Designing a minibinder against a bacterial toxin 43 domain

The chemical problem at this site was to cover exposed nonpolar side chains while finding partners for the charged groups and glycine-rich loops around them. The target was the bacterial toxin 43 domain-containing protein from Burkholderiaceae, and the binder was a helical protein of 67 residues. All structures and outcomes here are model predictions, plausible but unconfirmed by experiment.

Target sequence: MLPRPAAPTFSGSGPVPGVIAITDSTSVGALKNYYPSGGGIEFVYDPTTNTFAVGAPKVGLFDGSPHQKLAQSIGANDQNIVGGTFSRAADGSIATTENSGHYGQNWTPQIANQFQKWLSDRVGVPVNHQPWGSK

Starting binder: EALAIVEAMFAGRMSREEAMRRLDALDRRGRITNREKDEIYRLLIERGLYAEFRRTAEAYKRRRRAR

At the start, the binder's second and fourth helices gathered around target Leu61 and Phe62, while its third helix ran past target Glu42, Pro66, His67 and His102. Each round made substitutions in the best design so far and was judged against it.

Round 1. Isoleucine went in place of binder Arg35, which had hydrogen-bonded to the backbone of target Gly40. Predicted affinity was much higher, and the substitution was kept. Ile35 packed against target Glu42 and made a backbone hydrogen bond to it. A compact, branched side chain probably seated this part of the third helix better than a long, flexible one.

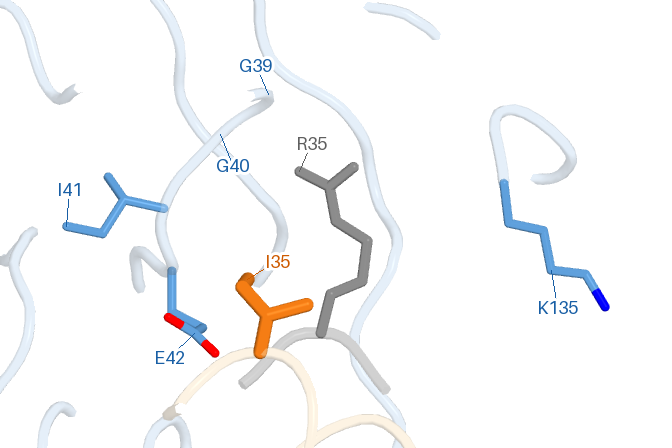
Isoleucine (orange) in place of binder Arg35 (gray), with target Gly40, Ile41 and Glu42 (blue). Throughout, dashed lines are the polar contacts of just the one model drawn; the description keeps to bonds found in a majority of the models.

Round 2. Glutamate in place of binder Asp38 came with methionine in place of Arg42. The aspartate had hydrogen-bonded to target His67, close to the like charge of target Glu42, and the arginine to target Asn99. The modelled interface deteriorated sharply. Glu38 retained the aspartate's contacts, but Met42 could not bond to Asn99, and binder Ile35 lost its hold on Glu42. Either substitution could have been responsible.

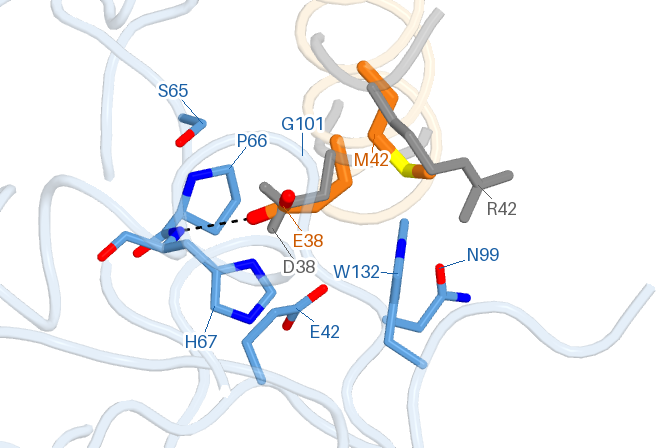
Glutamate and methionine in place of binder Asp38 and Arg42, with target Glu42, His67 and Asn99.

Round 3. Glutamate in place of binder Asp38 was next paired with arginine in place of Lys61, which had touched target Phe62 and formed a salt bridge with target Asp63. Predicted binding was weaker. Both new residues preserved the old contacts, yet binder Ile35 again came away from target Glu42. The longer acid may have nudged the helix off that neighbor.

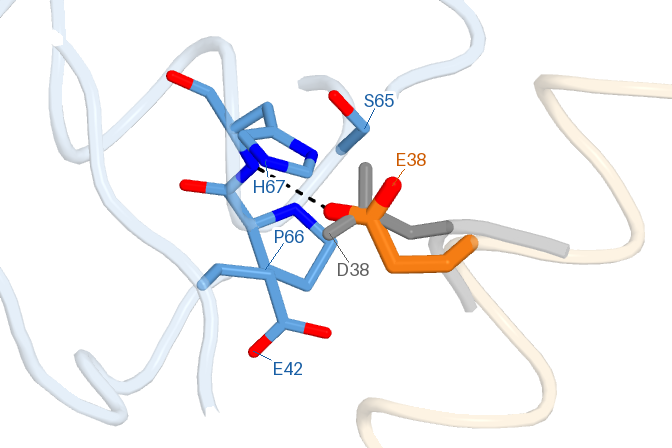
Glutamate in place of binder Asp38, with target Glu42, Pro66 and His67.

Round 4. The binder received tyrosine in place of Phe53, which had packed against target Phe62, and lysine in place of Glu58, which had only grazed it. Predicted affinity fell. Tyr53 made scant contact with target Leu61 and Phe62, and Lys58 found no lasting partner, suggesting a looser nonpolar cluster.

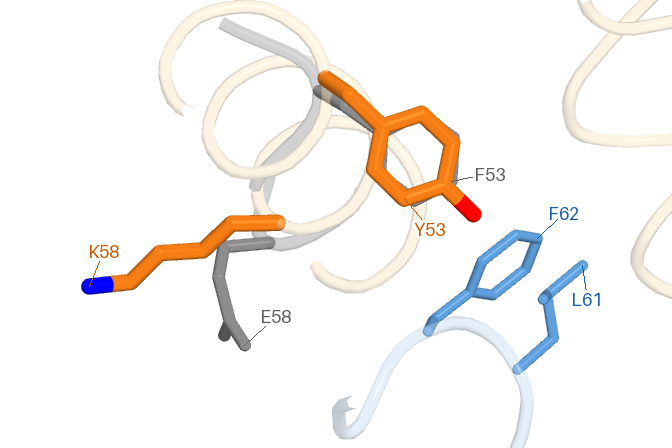
Tyrosine and lysine in place of binder Phe53 and Glu58, with target Leu61 and Phe62.

Round 5. Serine in place of binder Asn34 accompanied glutamate in place of Asp38. Both old residues had rested on target Pro66, with the asparagine also hydrogen-bonding to the backbone of target Pro57. Predicted binding was far weaker. The model could not place this binder reliably, so its contacts offered no explanation.

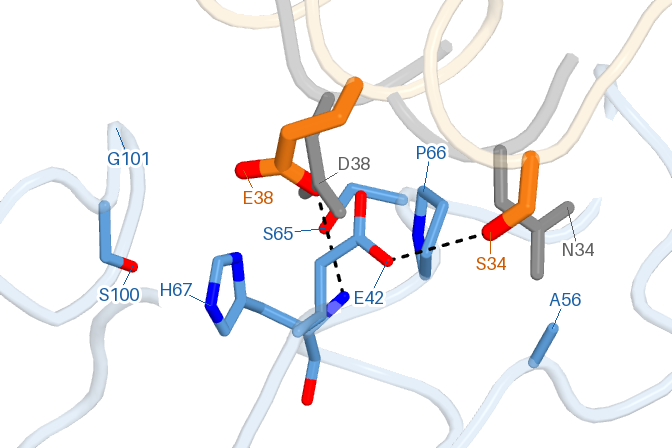
Serine and glutamate in place of binder Asn34 and Asp38, with target Glu42, Pro66 and His67.

Round 6. This round put glutamate in place of binder Ile35, which lay against target Glu42, and leucine in place of Ala57, which lay against target Phe62. The modelled interface deteriorated greatly. Glu35 hardly reached Glu42, perhaps through charge repulsion. Leu57 still touched Phe62, but its bulk may explain why binder Phe53 lost that contact and binder Lys61 lost its salt bridge.

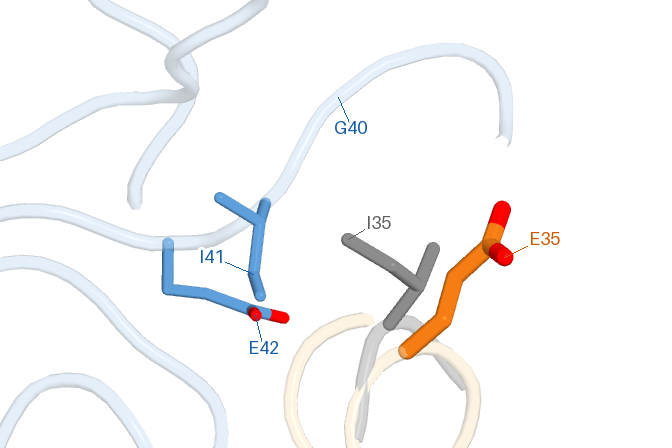
Glutamate in place of binder Ile35, with target Gly40, Ile41 and Glu42.

Round 7. Tyrosine in place of binder Phe53, a packing partner of target Phe62, was tried alone. Predicted affinity was lower. The ring again only skimmed target Leu61 and Phe62. The added hydroxyl was thus enough to incur a cost, probably because it fitted poorly among nonpolar side chains.

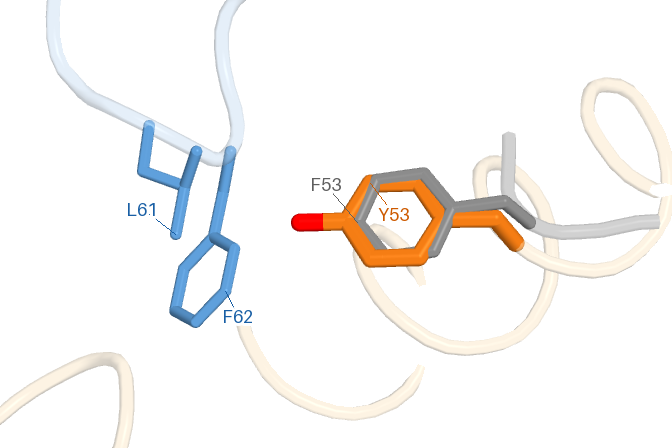
Tyrosine in place of binder Phe53, with target Leu61 and Phe62.

Round 8. Phenylalanine went in place of binder Leu23, which had touched target Leu61 and Phe62, and glutamate in place of Arg42, the partner of target Asn99. Predicted binding weakened. Phe23 kept the leucine's contacts, whereas the new glutamate lay on target Gly101 without bonding to Asn99. That lost bond was a plausible cause, although crowding by the ring could not be excluded.

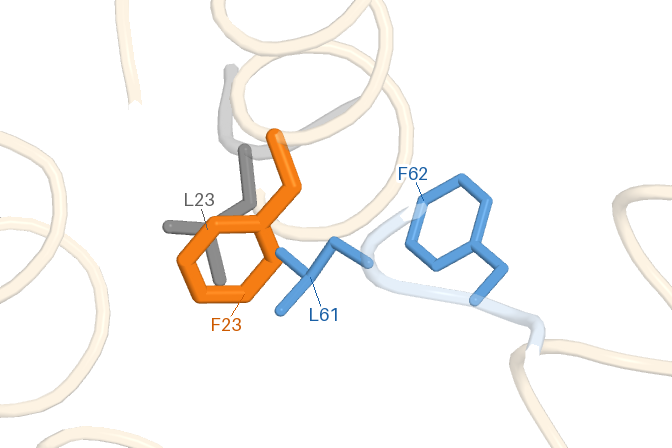
Phenylalanine in place of binder Leu23, with target Leu61 and Phe62.

Round 9. Valine in place of binder Ile35 shortened the side chain resting on target Glu42 by one carbon. The modelled interface deteriorated. Val35 merely brushed target Gly40 and Glu42, and the backbone hydrogen bond disappeared. Branching was apparently insufficient without isoleucine's reach.

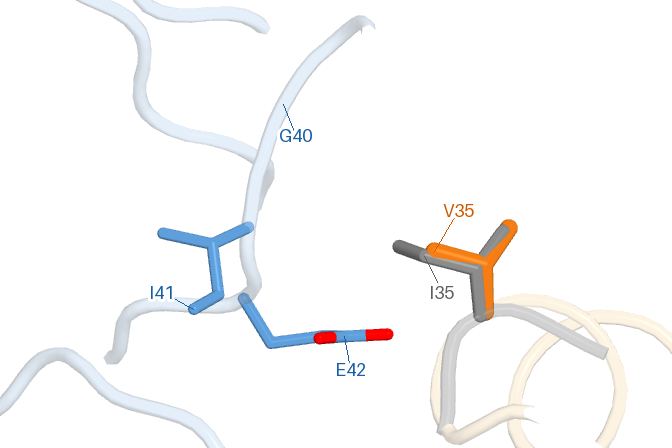
Valine in place of binder Ile35, with target Gly40, Ile41 and Glu42.

Round 10. Proline was tried in place of binder Asn34, which had contacted target Pro57 and Pro66. Predicted affinity dropped. Pro34 packed against target Ala56 and Pro66 but had no donor for the Pro57 backbone. Losing that hydrogen bond seemed to outweigh a new one between binder Asp38 and target Ser65.

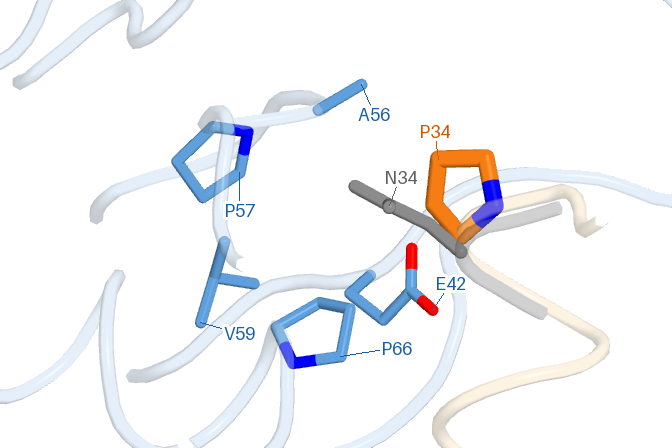
Proline in place of binder Asn34, with target Ala56, Pro57 and Pro66.

Round 11. Leucine went in place of binder Ile45, which had covered target Gly101 and His102. Predicted binding was essentially unchanged, and isoleucine stayed. Leu45 covered the same residues, suggesting that this spot accepted either shape of aliphatic side chain.

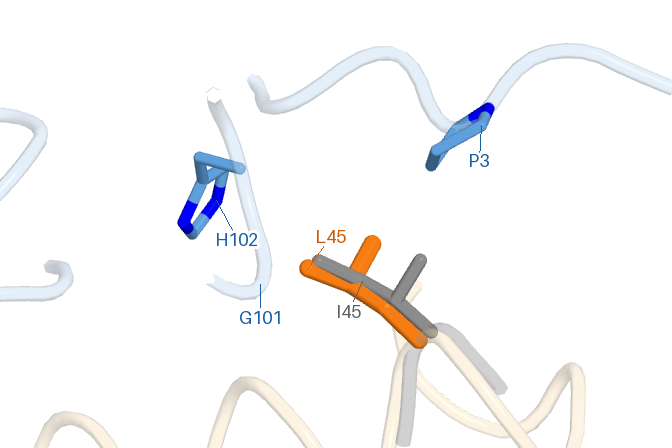
Leucine in place of binder Ile45, with target Gly101 and His102.

Round 12. The second helix received proline in place of binder Leu23, a contact for both target Leu61 and Phe62. The modelled interface deteriorated. Pro23 reached only Leu61 and, lacking a backbone amide hydrogen, may also have strained the helix.

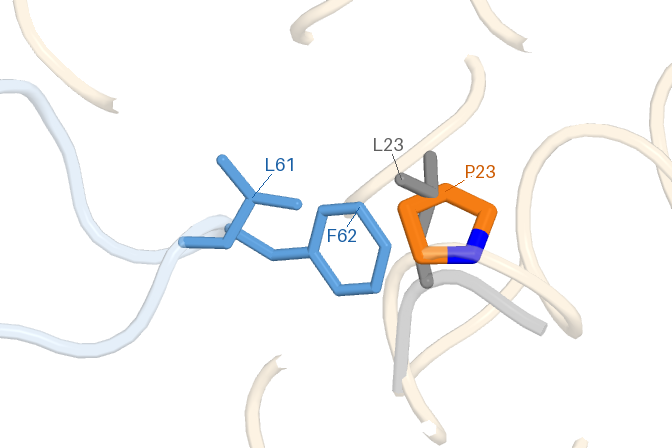
Proline in place of binder Leu23, with target Leu61 and Phe62.

Round 13. Histidine was placed against the target in place of binder Ile35, the packing partner of target Glu42. Predicted affinity was lower. His35 scarcely met Glu42, and binder Asp38 lost its bond to the backbone of target His67. A flat, polar ring probably could not reproduce isoleucine's fit.

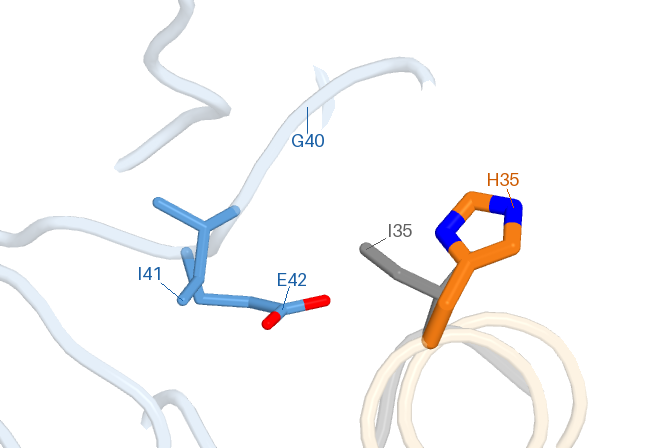
Histidine in place of binder Ile35, with target Gly40, Ile41 and Glu42.

Round 14. Lysine in place of binder Arg42 came with glutamate in place of Tyr50. The old residues had hydrogen-bonded to target Asn99 and Gln68, respectively. Predicted binding was stronger, and both substitutions were carried forward. Lys42 preserved the Asn99 bond, while Glu50 packed against and hydrogen-bonded to target His102. Binder Glu39 also bonded to Asn99, and binder Arg54 switched from the backbone of target Phe62 to Gln68. This richer polar network probably helped, though neither substitution was tested alone.

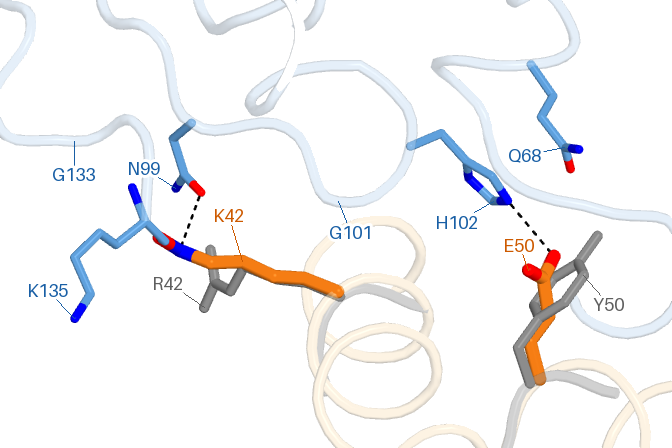
Lysine and glutamate in place of binder Arg42 and Tyr50, with target Gln68, Asn99 and His102.

Round 15. Valine went in place of binder Met20, which had touched target Phe62, and tyrosine in place of Asp27, which had hydrogen-bonded to the backbone of target Leu61. Predicted affinity fell steeply. Val20 still met Phe62, but Tyr27 traded the hydrogen bond for packing on target Gly60 and Leu61. Binder Leu23 lost both Leu61 and Phe62, as though the pair had displaced the second helix.

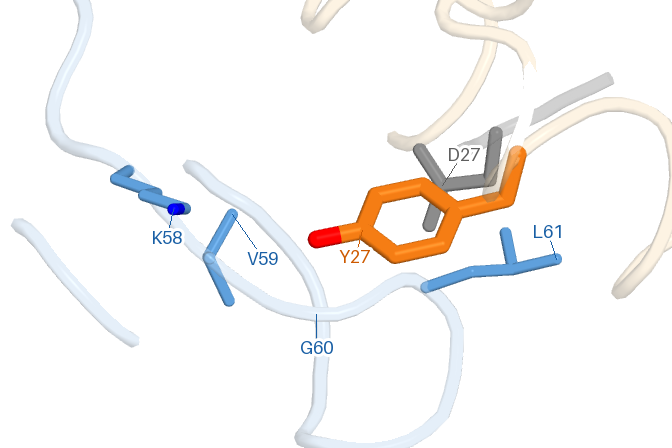
Tyrosine in place of binder Asp27, with target Gly60 and Leu61.

Round 16. Arginine in place of binder Ile35 and tyrosine in place of Glu50 restored the starting residues at positions that had contacted target Glu42 and His102. The modelled interface deteriorated. Arg35 lay against target Gly39 instead, and Tyr50 had only glancing contact with target Gln68 and His102. Both lost footholds probably contributed.

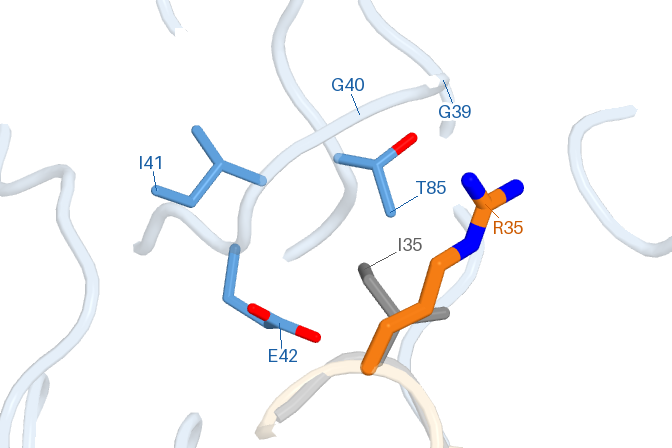
Arginine in place of binder Ile35, with target Gly39, Gly40 and Glu42.

Round 17. Asparagine went in place of binder Glu46, which had no consistent target contact, and methionine in place of Arg54, which had hydrogen-bonded to target Gln68. The modelled interface improved, and this became the best design so far. Asn46 only grazed target Lys135, as Met54 did target Phe62, Asp63 and Gly64, so their own contacts explained little. The benefit may have been indirect, since binder Lys42 gained a bond to the backbone of target Gly133.

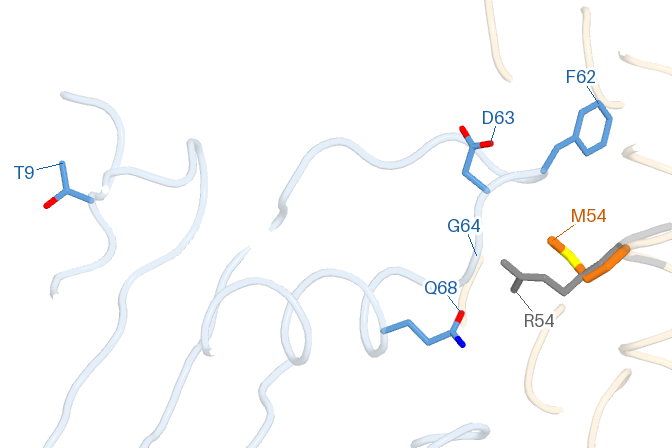
Methionine in place of binder Arg54, with target Phe62, Asp63, Gly64 and Gln68.

Round 18. Leucine in place of binder Lys42 was combined with threonine in place of Ile45. The lysine had hydrogen-bonded to target Asn99, Gly133 and Lys135, and the isoleucine had covered target Gly101 and His102. Predicted binding was much weaker. Leu42 touched only Gly101, and binder Glu39 also lost Asn99. Thr45 bonded to the Gly101 backbone but left His102, apparently poor compensation for the missing amine and nonpolar cover.

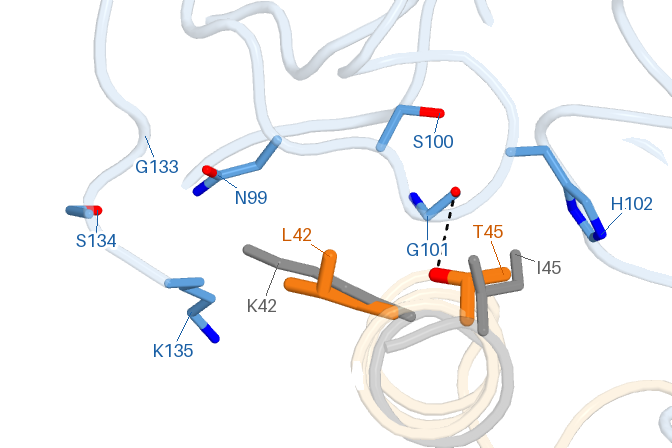
Leucine and threonine in place of binder Lys42 and Ile45, with target Asn99, Gly101, His102 and Gly133.

Round 19. Glutamate went in place of binder Asp38, the partner of target His67, and isoleucine in place of Glu50, the partner of target His102. Predicted affinity was far lower. Glu38 held the aspartate's contacts, but Ile50 made no stable ones. Binder Ile35 lost target Glu42 and binder Glu39 lost target Asn99, suggesting a disturbance along the third helix.

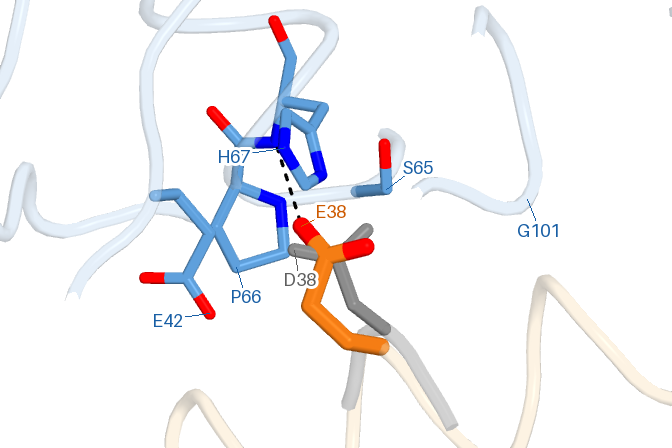
Glutamate in place of binder Asp38, with target Glu42, Pro66 and His67.

The best design overall came from round 17 and carried Ile35, Lys42, Asn46, Glu50 and Met54. Its predicted binding was much stronger than the starting binder's, and its interface was modelled with confidence.

Final binder: EALAIVEAMFAGRMSREEAMRRLDALDRRGRITNIEKDEIYKLLINRGLEAEFMRTAEAYKRRRRAR

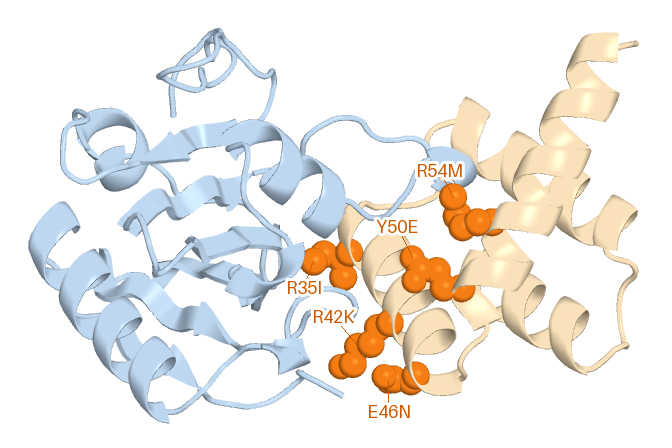
The final complex, with the target pale blue, the binder pale orange and the side chains that differ from the start as orange spheres.

The predictions favored a close enclosure of target Leu61 and Phe62, built around binder Met20, Leu23, Ile40, Phe53, Ala57 and Tyr60. A hydroxyl at binder position 53 and proline at 23 were each costly, while larger residues at 23, 27 and 57 were suspect but never isolated. Binder Asp27, Asn34, Lys37 and Tyr41 bordered this patch with hydrogen bonds to the target backbone, and binder Lys61 paired with target Asp63.

Beside target Glu42, the predictions favored isoleucine at binder position 35 over smaller, polar or charged residues. They also favored the short aspartate at 38 for target His67, since every design with glutamate there fared worse, although each carried another substitution. Toward target Asn99 and His102, the preferred binder residues were a positively charged hydrogen-bond donor at 42, isoleucine or leucine at 45, and glutamate at 50. Nonpolar replacements at 42 and 50 appeared only in designs with weaker predicted binding and looked best avoided.